# Side-chain swaps in a nanobody against an ABM domain-containing protein

The surface that this nanobody covered on its target, an ABM domain-containing protein, combined a helical stretch rich in charged residues, a proline-containing loop and aromatic side chains from the strands. All structures and binding outcomes here were computed, and none was checked by experiment.

Target sequence: MAVVTTFVWPEITPDLYDAARKRVRWEEESPDGCVLHVAWFTADGLNVLDIWESEEHFARFIAGRIEPVLKGEMRVRSAPQPEFFPLHRRFVAPGVSGAA

Starting nanobody: EVQLLESGGGLVQPGGSLRLSCAASGFTFSGRVMSWVRQAPGKGPEWVSGIGNRGGRAYYAASVKGRFTISRDNSKNTLYLQMNSLRAEDTAVYYCARFVFRFSDDIPGPRGQGTLVTVSS

Predicted complex (target, then binder):
Amino acid sequence: MAVVTTFVWPEITPDLYDAARKRVRWEEESPDGCVLHVAWFTADGLNVLDIWESEEHFARFIAGRIEPVLKGEMRVRSAPQPEFFPLHRRFVAPGVSGAA
Amino acid sequence: EVQLLESGGGLVQPGGSLRLSCAASGFTFSGRVMSWVRQAPGKGPEWVSGIGNRGGRAYYAASVKGRFTISRDNSKNTLYLQMNSLRAEDTAVYYCARFVFRFSDDIPGPRGQGTLVTVSS
């Protein structure tokens, strides 16, 4: 069952996000089970909304690809606490490309 | 109400074994990734192990890999941790939890009171 997850990650700045994206390459080598990734910044830091085919797919990506880079290489010290919800409906307008 | 109830801890000599259980209720257990986290006296929480919701892959901290085995029984809403070759440094209160980042400095709620494992000669 597909899930929606959302979280706020205060430690992650726009520059750190972009470095992580380039290092992890999640757009070039899409993680198994990733359906949608949306990121934006507020005064509270990085905000994420993701859709995954399952919570386990998300957990595998975090443990295998994100944590080694963010903690191991980039020395990020804090972790967010994601919430998970069943996906009710997904719609993407025609003509929308993937990465923007 | 989400409830997680840990049990199976106790006093054991180095080299011994224990099996921990975590009874889950108040949520769809089979839909969630589950984890064990431990906290030694006077120290911060340490992620120990995690397991996928479909009985998929199991993951272990380097300090316990090869000695501990995480498992789950979705028909009984129960998470397990088989701990073998126990060492003094495994002494801690053990908590079960849902998804946890491995480097988190917190044990996300809701959680039970945990179960104490003491490894002492």

Numbering is sequential along each chain and follows no antibody scheme. The binder's CDR1 and CDR2 loops faced target Glu55, Glu56, Ala59 and Arg60, while CDR3 reached across Ile62 and Glu67 to the loop around Pro80. Each mutant was compared with its parent, the best design up to that point.

## Phe99His

Predicted binding by the Phe99His mutant trailed far behind the parent's. This CDR3 phenylalanine had rested against target Phe58, Ala59, Ile62, Pro82 and Phe84. Histidine gave no reliable pose, perhaps because its smaller, polar ring suited that nonpolar patch poorly.

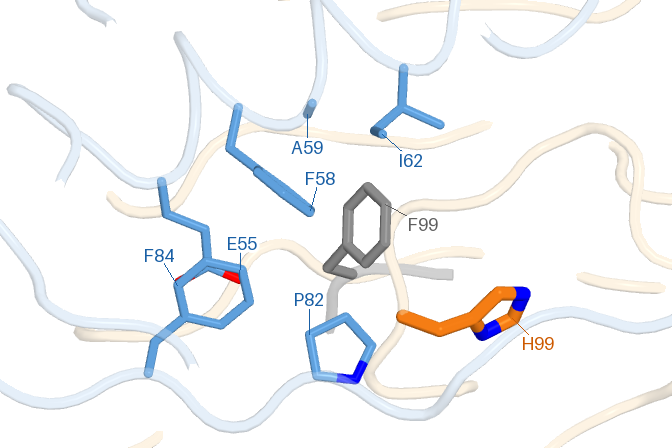
Phe99His, with the old side chain gray, the new one orange, and target residues including Phe58, Ile62 and Phe84 blue. Here and below, any dashes link polar atoms that lie close in one sampled model; the discussion ignores those that don't recur across predictions.

## Phe99Gly

With Phe99Gly, predicted affinity worsened sharply, and the binder could not be placed with confidence. Glycine removed the side chain altogether, which probably left the same hydrophobic patch uncovered and may also have loosened CDR3.

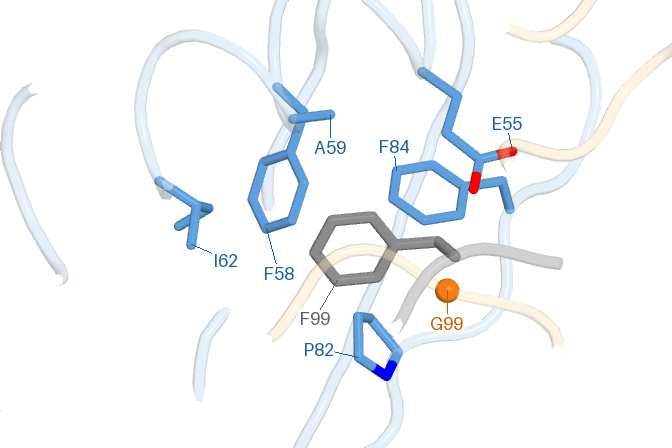
Phe99Gly beside target Phe58, Ile62, Pro82 and Phe84.

## Val33Lys

Val33Lys greatly weakened modelled affinity. The CDR1 valine had sat against Glu55, Glu56 and Ala59 on the target helix. Lysine might seem a natural partner for glutamates, but no dependable pose emerged, suggesting that fit mattered more here than complementary charge.

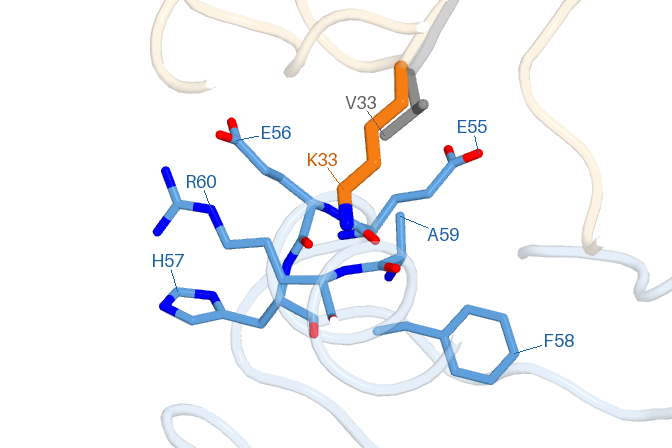
Val33Lys laid onto the parent's pose, near target Glu55, Glu56 and Ala59.

## Phe101Trp

Phe101Trp was strongly affinity-reducing in the prediction. The parent's CDR3 ring lay among target Trp9, Ile62, Glu67, Ala79, Pro80 and Pro82. Tryptophan preserved aromatic character but yielded no trustworthy complex, so its larger ring may not have fitted.

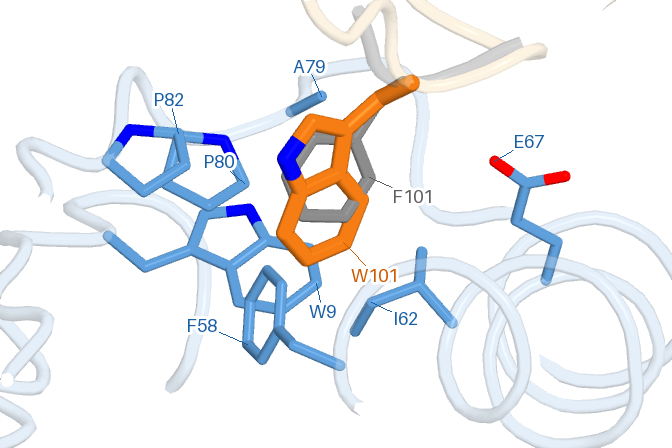
Phe101Trp among target Trp9, Ile62, Ala79 and Pro82.

## Tyr59Asp

The Tyr59Asp form was predicted to bind better than the parent. The CDR2 tyrosine had only grazed target Arg60, and aspartate made no lasting contact. Elsewhere, binder Phe103 gained contact with target Trp9, while binder Asn53 lost its backbone hydrogen bond to target Glu56. Negative charge near Arg60 may have helped, but the contacts did not establish a cause. This mutant became the parent.

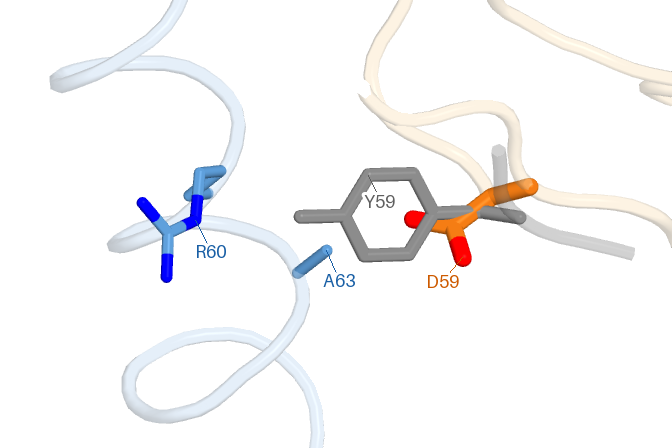
Tyr59Asp with target Arg60 and Ala63.

## Phe99Arg

Phe99Arg brought a severe impairment of predicted binding, with no convincing pose. Arginine put a charge where phenylalanine had met target Phe58, Ile62 and Phe84. As with histidine and glycine, losing the hydrophobic ring was the likely cost.

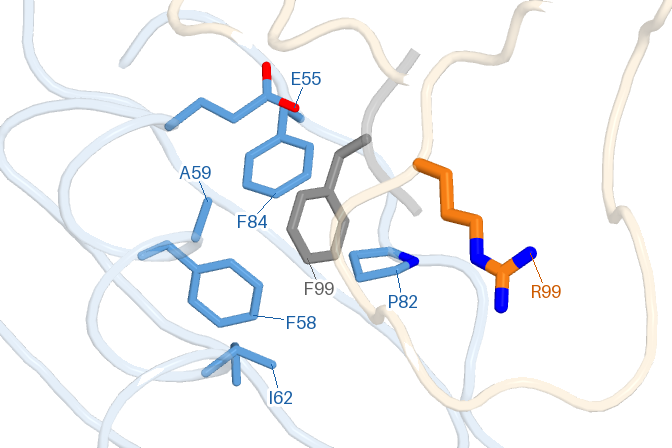
Phe99Arg beside target Phe58, Ile62 and Phe84.

## Phe101Val

Computed binding by Phe101Val fell short of the parent's. Valine kept the contacts with target Ile62, Ala79, Pro80 and Pro82 but no longer reached Trp9. Binder Phe103 picked up target Ile62 as binder Phe99 lost it, and binder Arg32 and Arg102 lost packing against target Phe84 and Glu67, respectively. The shorter side chain apparently unsettled its neighbours too.

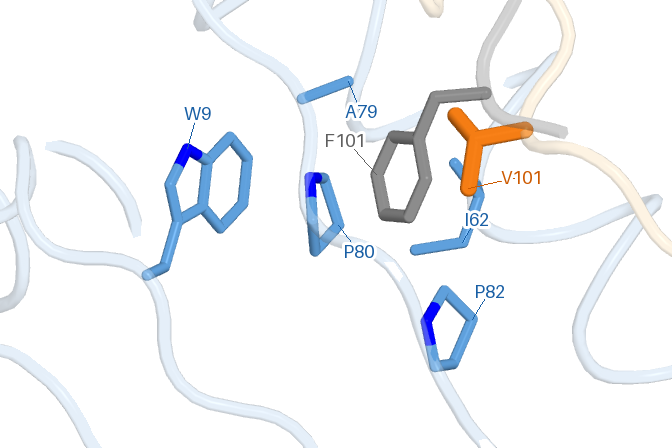
Phe101Val with target Trp9, Ile62 and Pro80.

## Val33Ala

Expected affinity dropped steeply with Val33Ala, which had no reliable placement. In the parent, valine touched target Glu55 and Glu56 and made a backbone hydrogen bond to Glu55. Alanine could in principle keep that bond, so the missing methyl groups probably mattered.

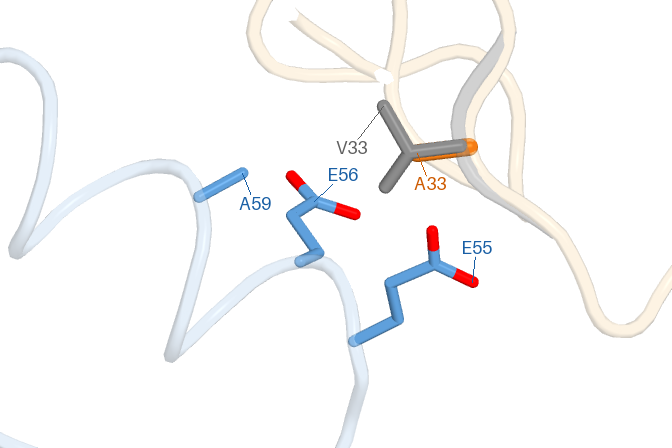
Val33Ala laid onto the parent's pose, beside target Glu55, Glu56 and Ala59.

## Arg102Tyr

Arg102Tyr weakened predicted affinity drastically and left the pose uncertain. The CDR3 arginine had lain against target Ala63 and Glu67, forming a salt bridge with the latter. Tyrosine offered bulk, but lacked the charge and flexibility that plausibly suited this spot.

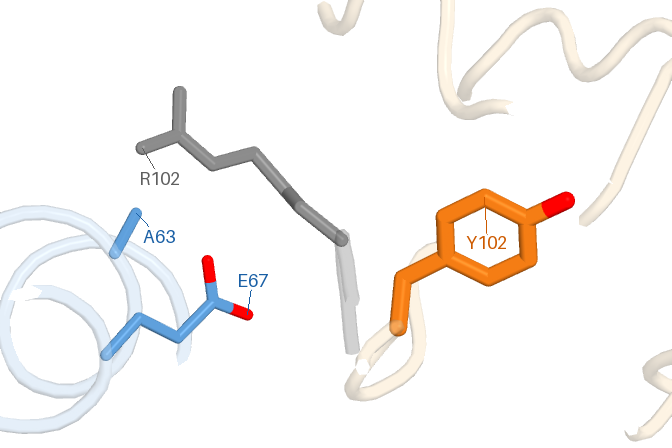
Arg102Tyr beside target Ala63 and Glu67.

## Phe103Asp

Phe103Asp was computed to reduce affinity greatly, and no credible complex resulted. The CDR3 phenylalanine had contacted target Trp9, Glu67, Lys71, Ser78 and Ala79. Aspartate gave up that broad packing surface and may also have been repelled by Glu67.

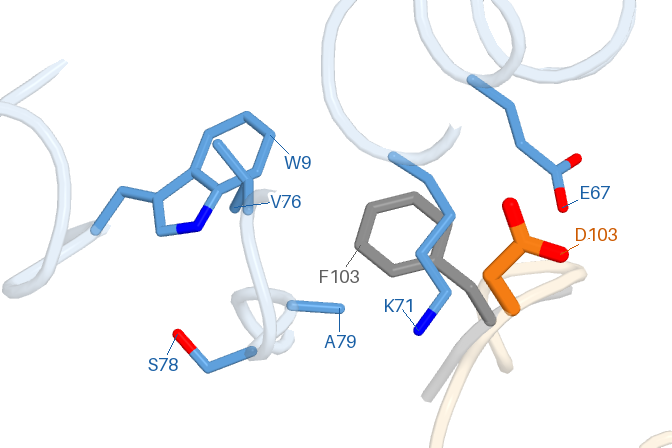
Phe103Asp laid onto the parent's pose, among target Trp9, Glu67 and Lys71.

## Arg102Ala

In the model, the Arg102Ala form bound far worse than the parent and lacked a dependable pose. Alanine offered little to replace arginine's contacts with target Ala63 and Glu67. Since a small residue fared badly too, crowding by tyrosine seemed an incomplete explanation for this position's sensitivity.

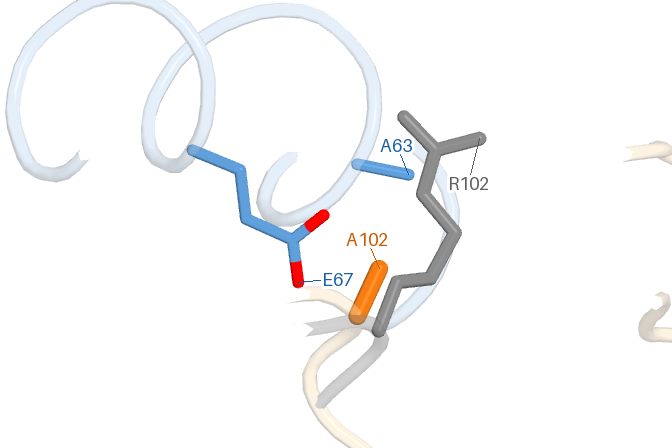
Arg102Ala beside target Ala63 and Glu67.

## Phe101Thr

A large loss of predicted binding followed Phe101Thr, with no settled pose. Threonine resembled valine in shape but brought a hydroxyl to the nonpolar site around target Ile62, Ala79 and Pro82. The cost of burying it could explain the heavier loss.

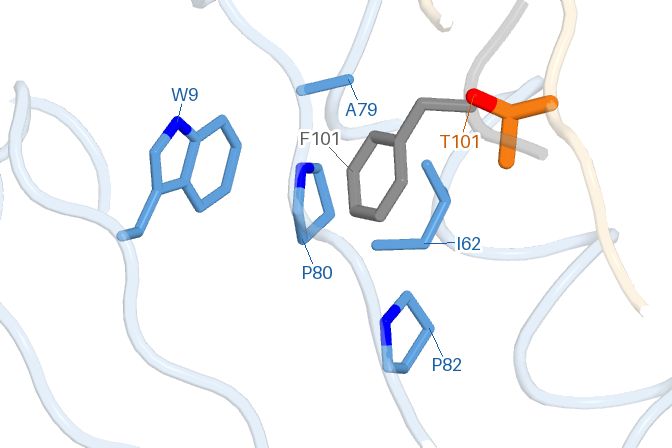
Phe101Thr among target Trp9, Ile62, Ala79 and Pro82.

## Phe103Asn

Modelled binding by Phe103Asn lagged far behind the parent's, and its placement was unreliable. Asparagine carried no charge, so repulsion could not explain both swaps at this position. Their likelier shared cost was losing the ring between target Trp9, Glu67 and Lys71.

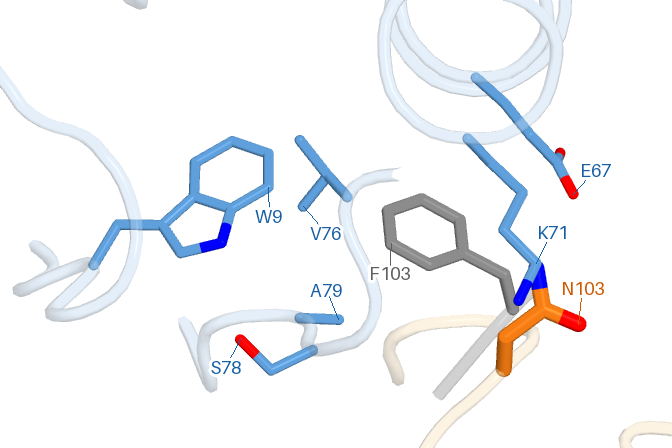
Phe103Asn laid onto the parent's pose, near target Trp9, Glu67 and Lys71.

## Phe101Leu

With Phe101Leu, predicted affinity worsened greatly and no pose could be trusted. Hydrophobicity alone was apparently insufficient to replace the ring between target Trp9, Ile62 and the loop prolines. The contacts did not explain why leucine fared worse than the smaller valine.

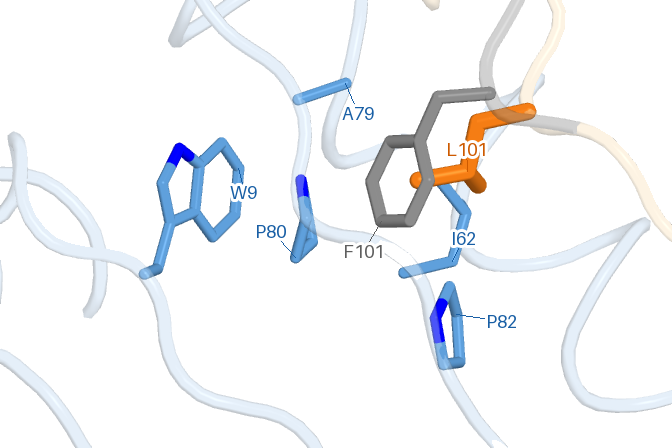
Phe101Leu among target Trp9, Ile62, Pro80 and Pro82.

## Arg54Asp

Arg54Asp improved predicted affinity. The CDR2 arginine had made no persistent contact, and aspartate sat near the like-charged target Glu56. Binder Phe101 gained contact with target Glu67, binder Phe103 exchanged target Trp9 for Arg77, and binder Arg102 lost its salt bridge to Glu67. These mixed changes gave no clear reason for the gain. The swap joined Tyr59Asp in the parent.

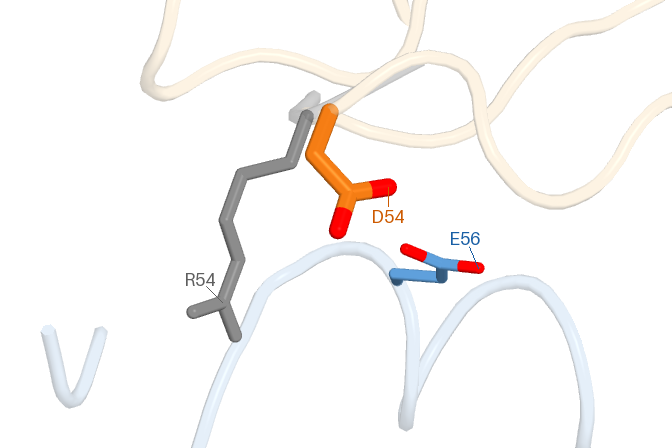
Arg54Asp near target Glu56.

## Val33Phe

Val33Phe was affinity-reducing in the model, though less so than lysine or alanine had been. Where valine had touched target Glu55 and Glu56, phenylalanine met Glu55 and Ala59, with a backbone hydrogen bond to Glu55. Neighbouring binder Arg32 lost its packing against target Glu55 and Phe84. The bulky ring may have displaced it, outweighing CDR3 gains such as the restored salt bridge from binder Arg102 to target Glu67.

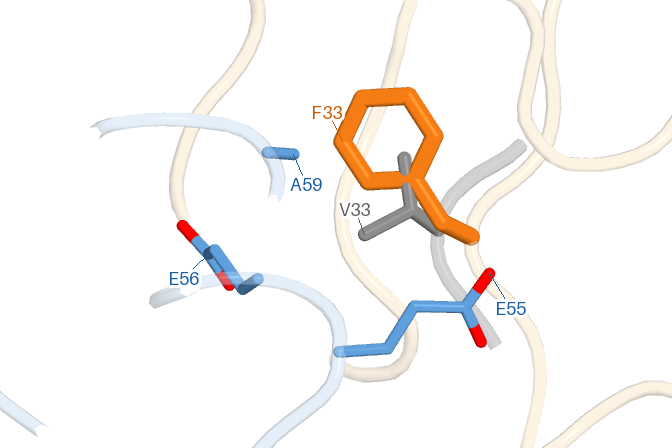
Val33Phe beside target Glu55, Glu56 and Ala59.

## Asn53Asp

The Asn53Asp form outperformed the parent in predicted binding. The CDR2 asparagine had merely brushed target Glu56, whereas aspartate made a backbone hydrogen bond to it, as asparagine had in the starting design. Binder Arg32 lost contact with target Phe84. Better seating of CDR2 may have outweighed that loss, and the swap was carried forward.

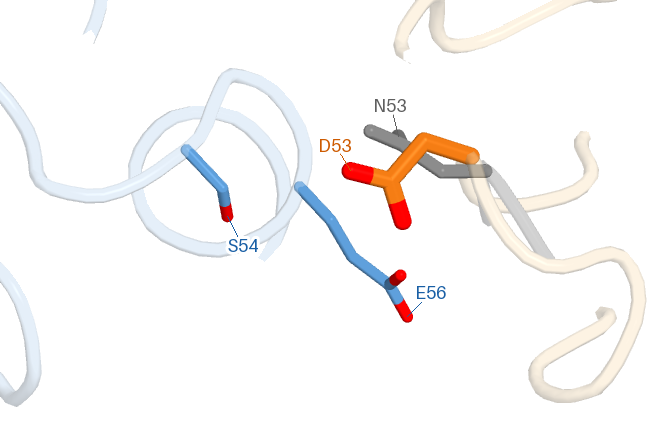
Asn53Asp with target Ser54 and Glu56.

## Gly52Glu

Gly52Glu impaired predicted binding. The CDR2 glycine had scarcely reached target Glu56, while glutamate leaned against it and formed a salt bridge with target Arg60. Binder Arg32 and Asp53 also gained packing, although binder Val33 lost target Ala59. The added contacts did not account for the outcome; backbone strain or crowded negative charges may have offset them.

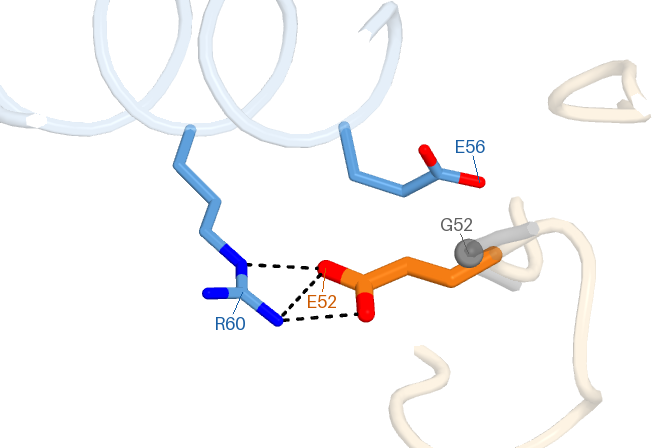
Gly52Glu with target Glu56 and Arg60.

## The final design and what the target wanted

The best design combined Asn53Asp, Arg54Asp and Tyr59Asp. It had a confidently modelled interface and was predicted to bind far better than the start.

Final sequence: EVQLLESGGGLVQPGGSLRLSCAASGFTFSGRVMSWVRQAPGKGPEWVSGIGDDGGRADYAASVKGRFTISRDNSKNTLYLQMNSLRAEDTAVYYCARFVFRFSDDIPGPRGQGTLVTVSS

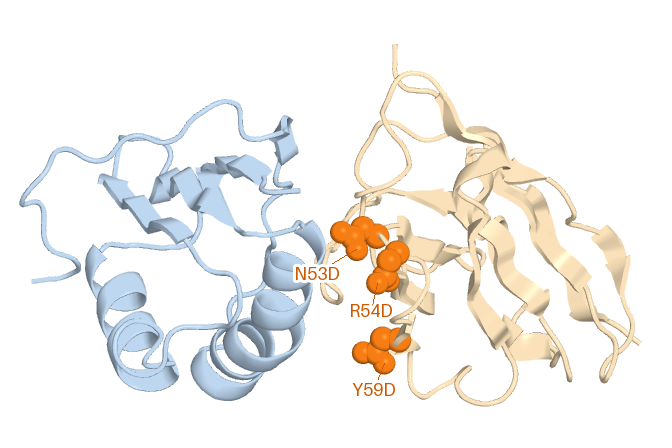
The final complex, with the target pale blue, the binder pale orange and the side chains that differ from the start as orange spheres.

The predictions favored an interface carried by CDR3 phenylalanines: Phe99 on the patch around target Phe58 and Phe84, Phe101 between target Trp9, Ile62 and the loop prolines, and Phe103 along target Glu67, Lys71 and Ala79. They also favored arginine at binder position 102, which ended with packing and a backbone hydrogen bond to target Glu67 but no salt bridge, and a compact, branched valine at position 33. Binder Arg32 paired with target Glu55, and binder Asp106 and Pro108 met target Gln81, but these positions went untested.

In CDR2, the predictions favored aspartate at 53, 54 and 59, for reasons the contacts only partly explained, and glycine over glutamate at 52. They argued against polar replacements for the CDR3 rings, against making position 33 or 101 larger or smaller, and against judging a swap by a new salt bridge alone.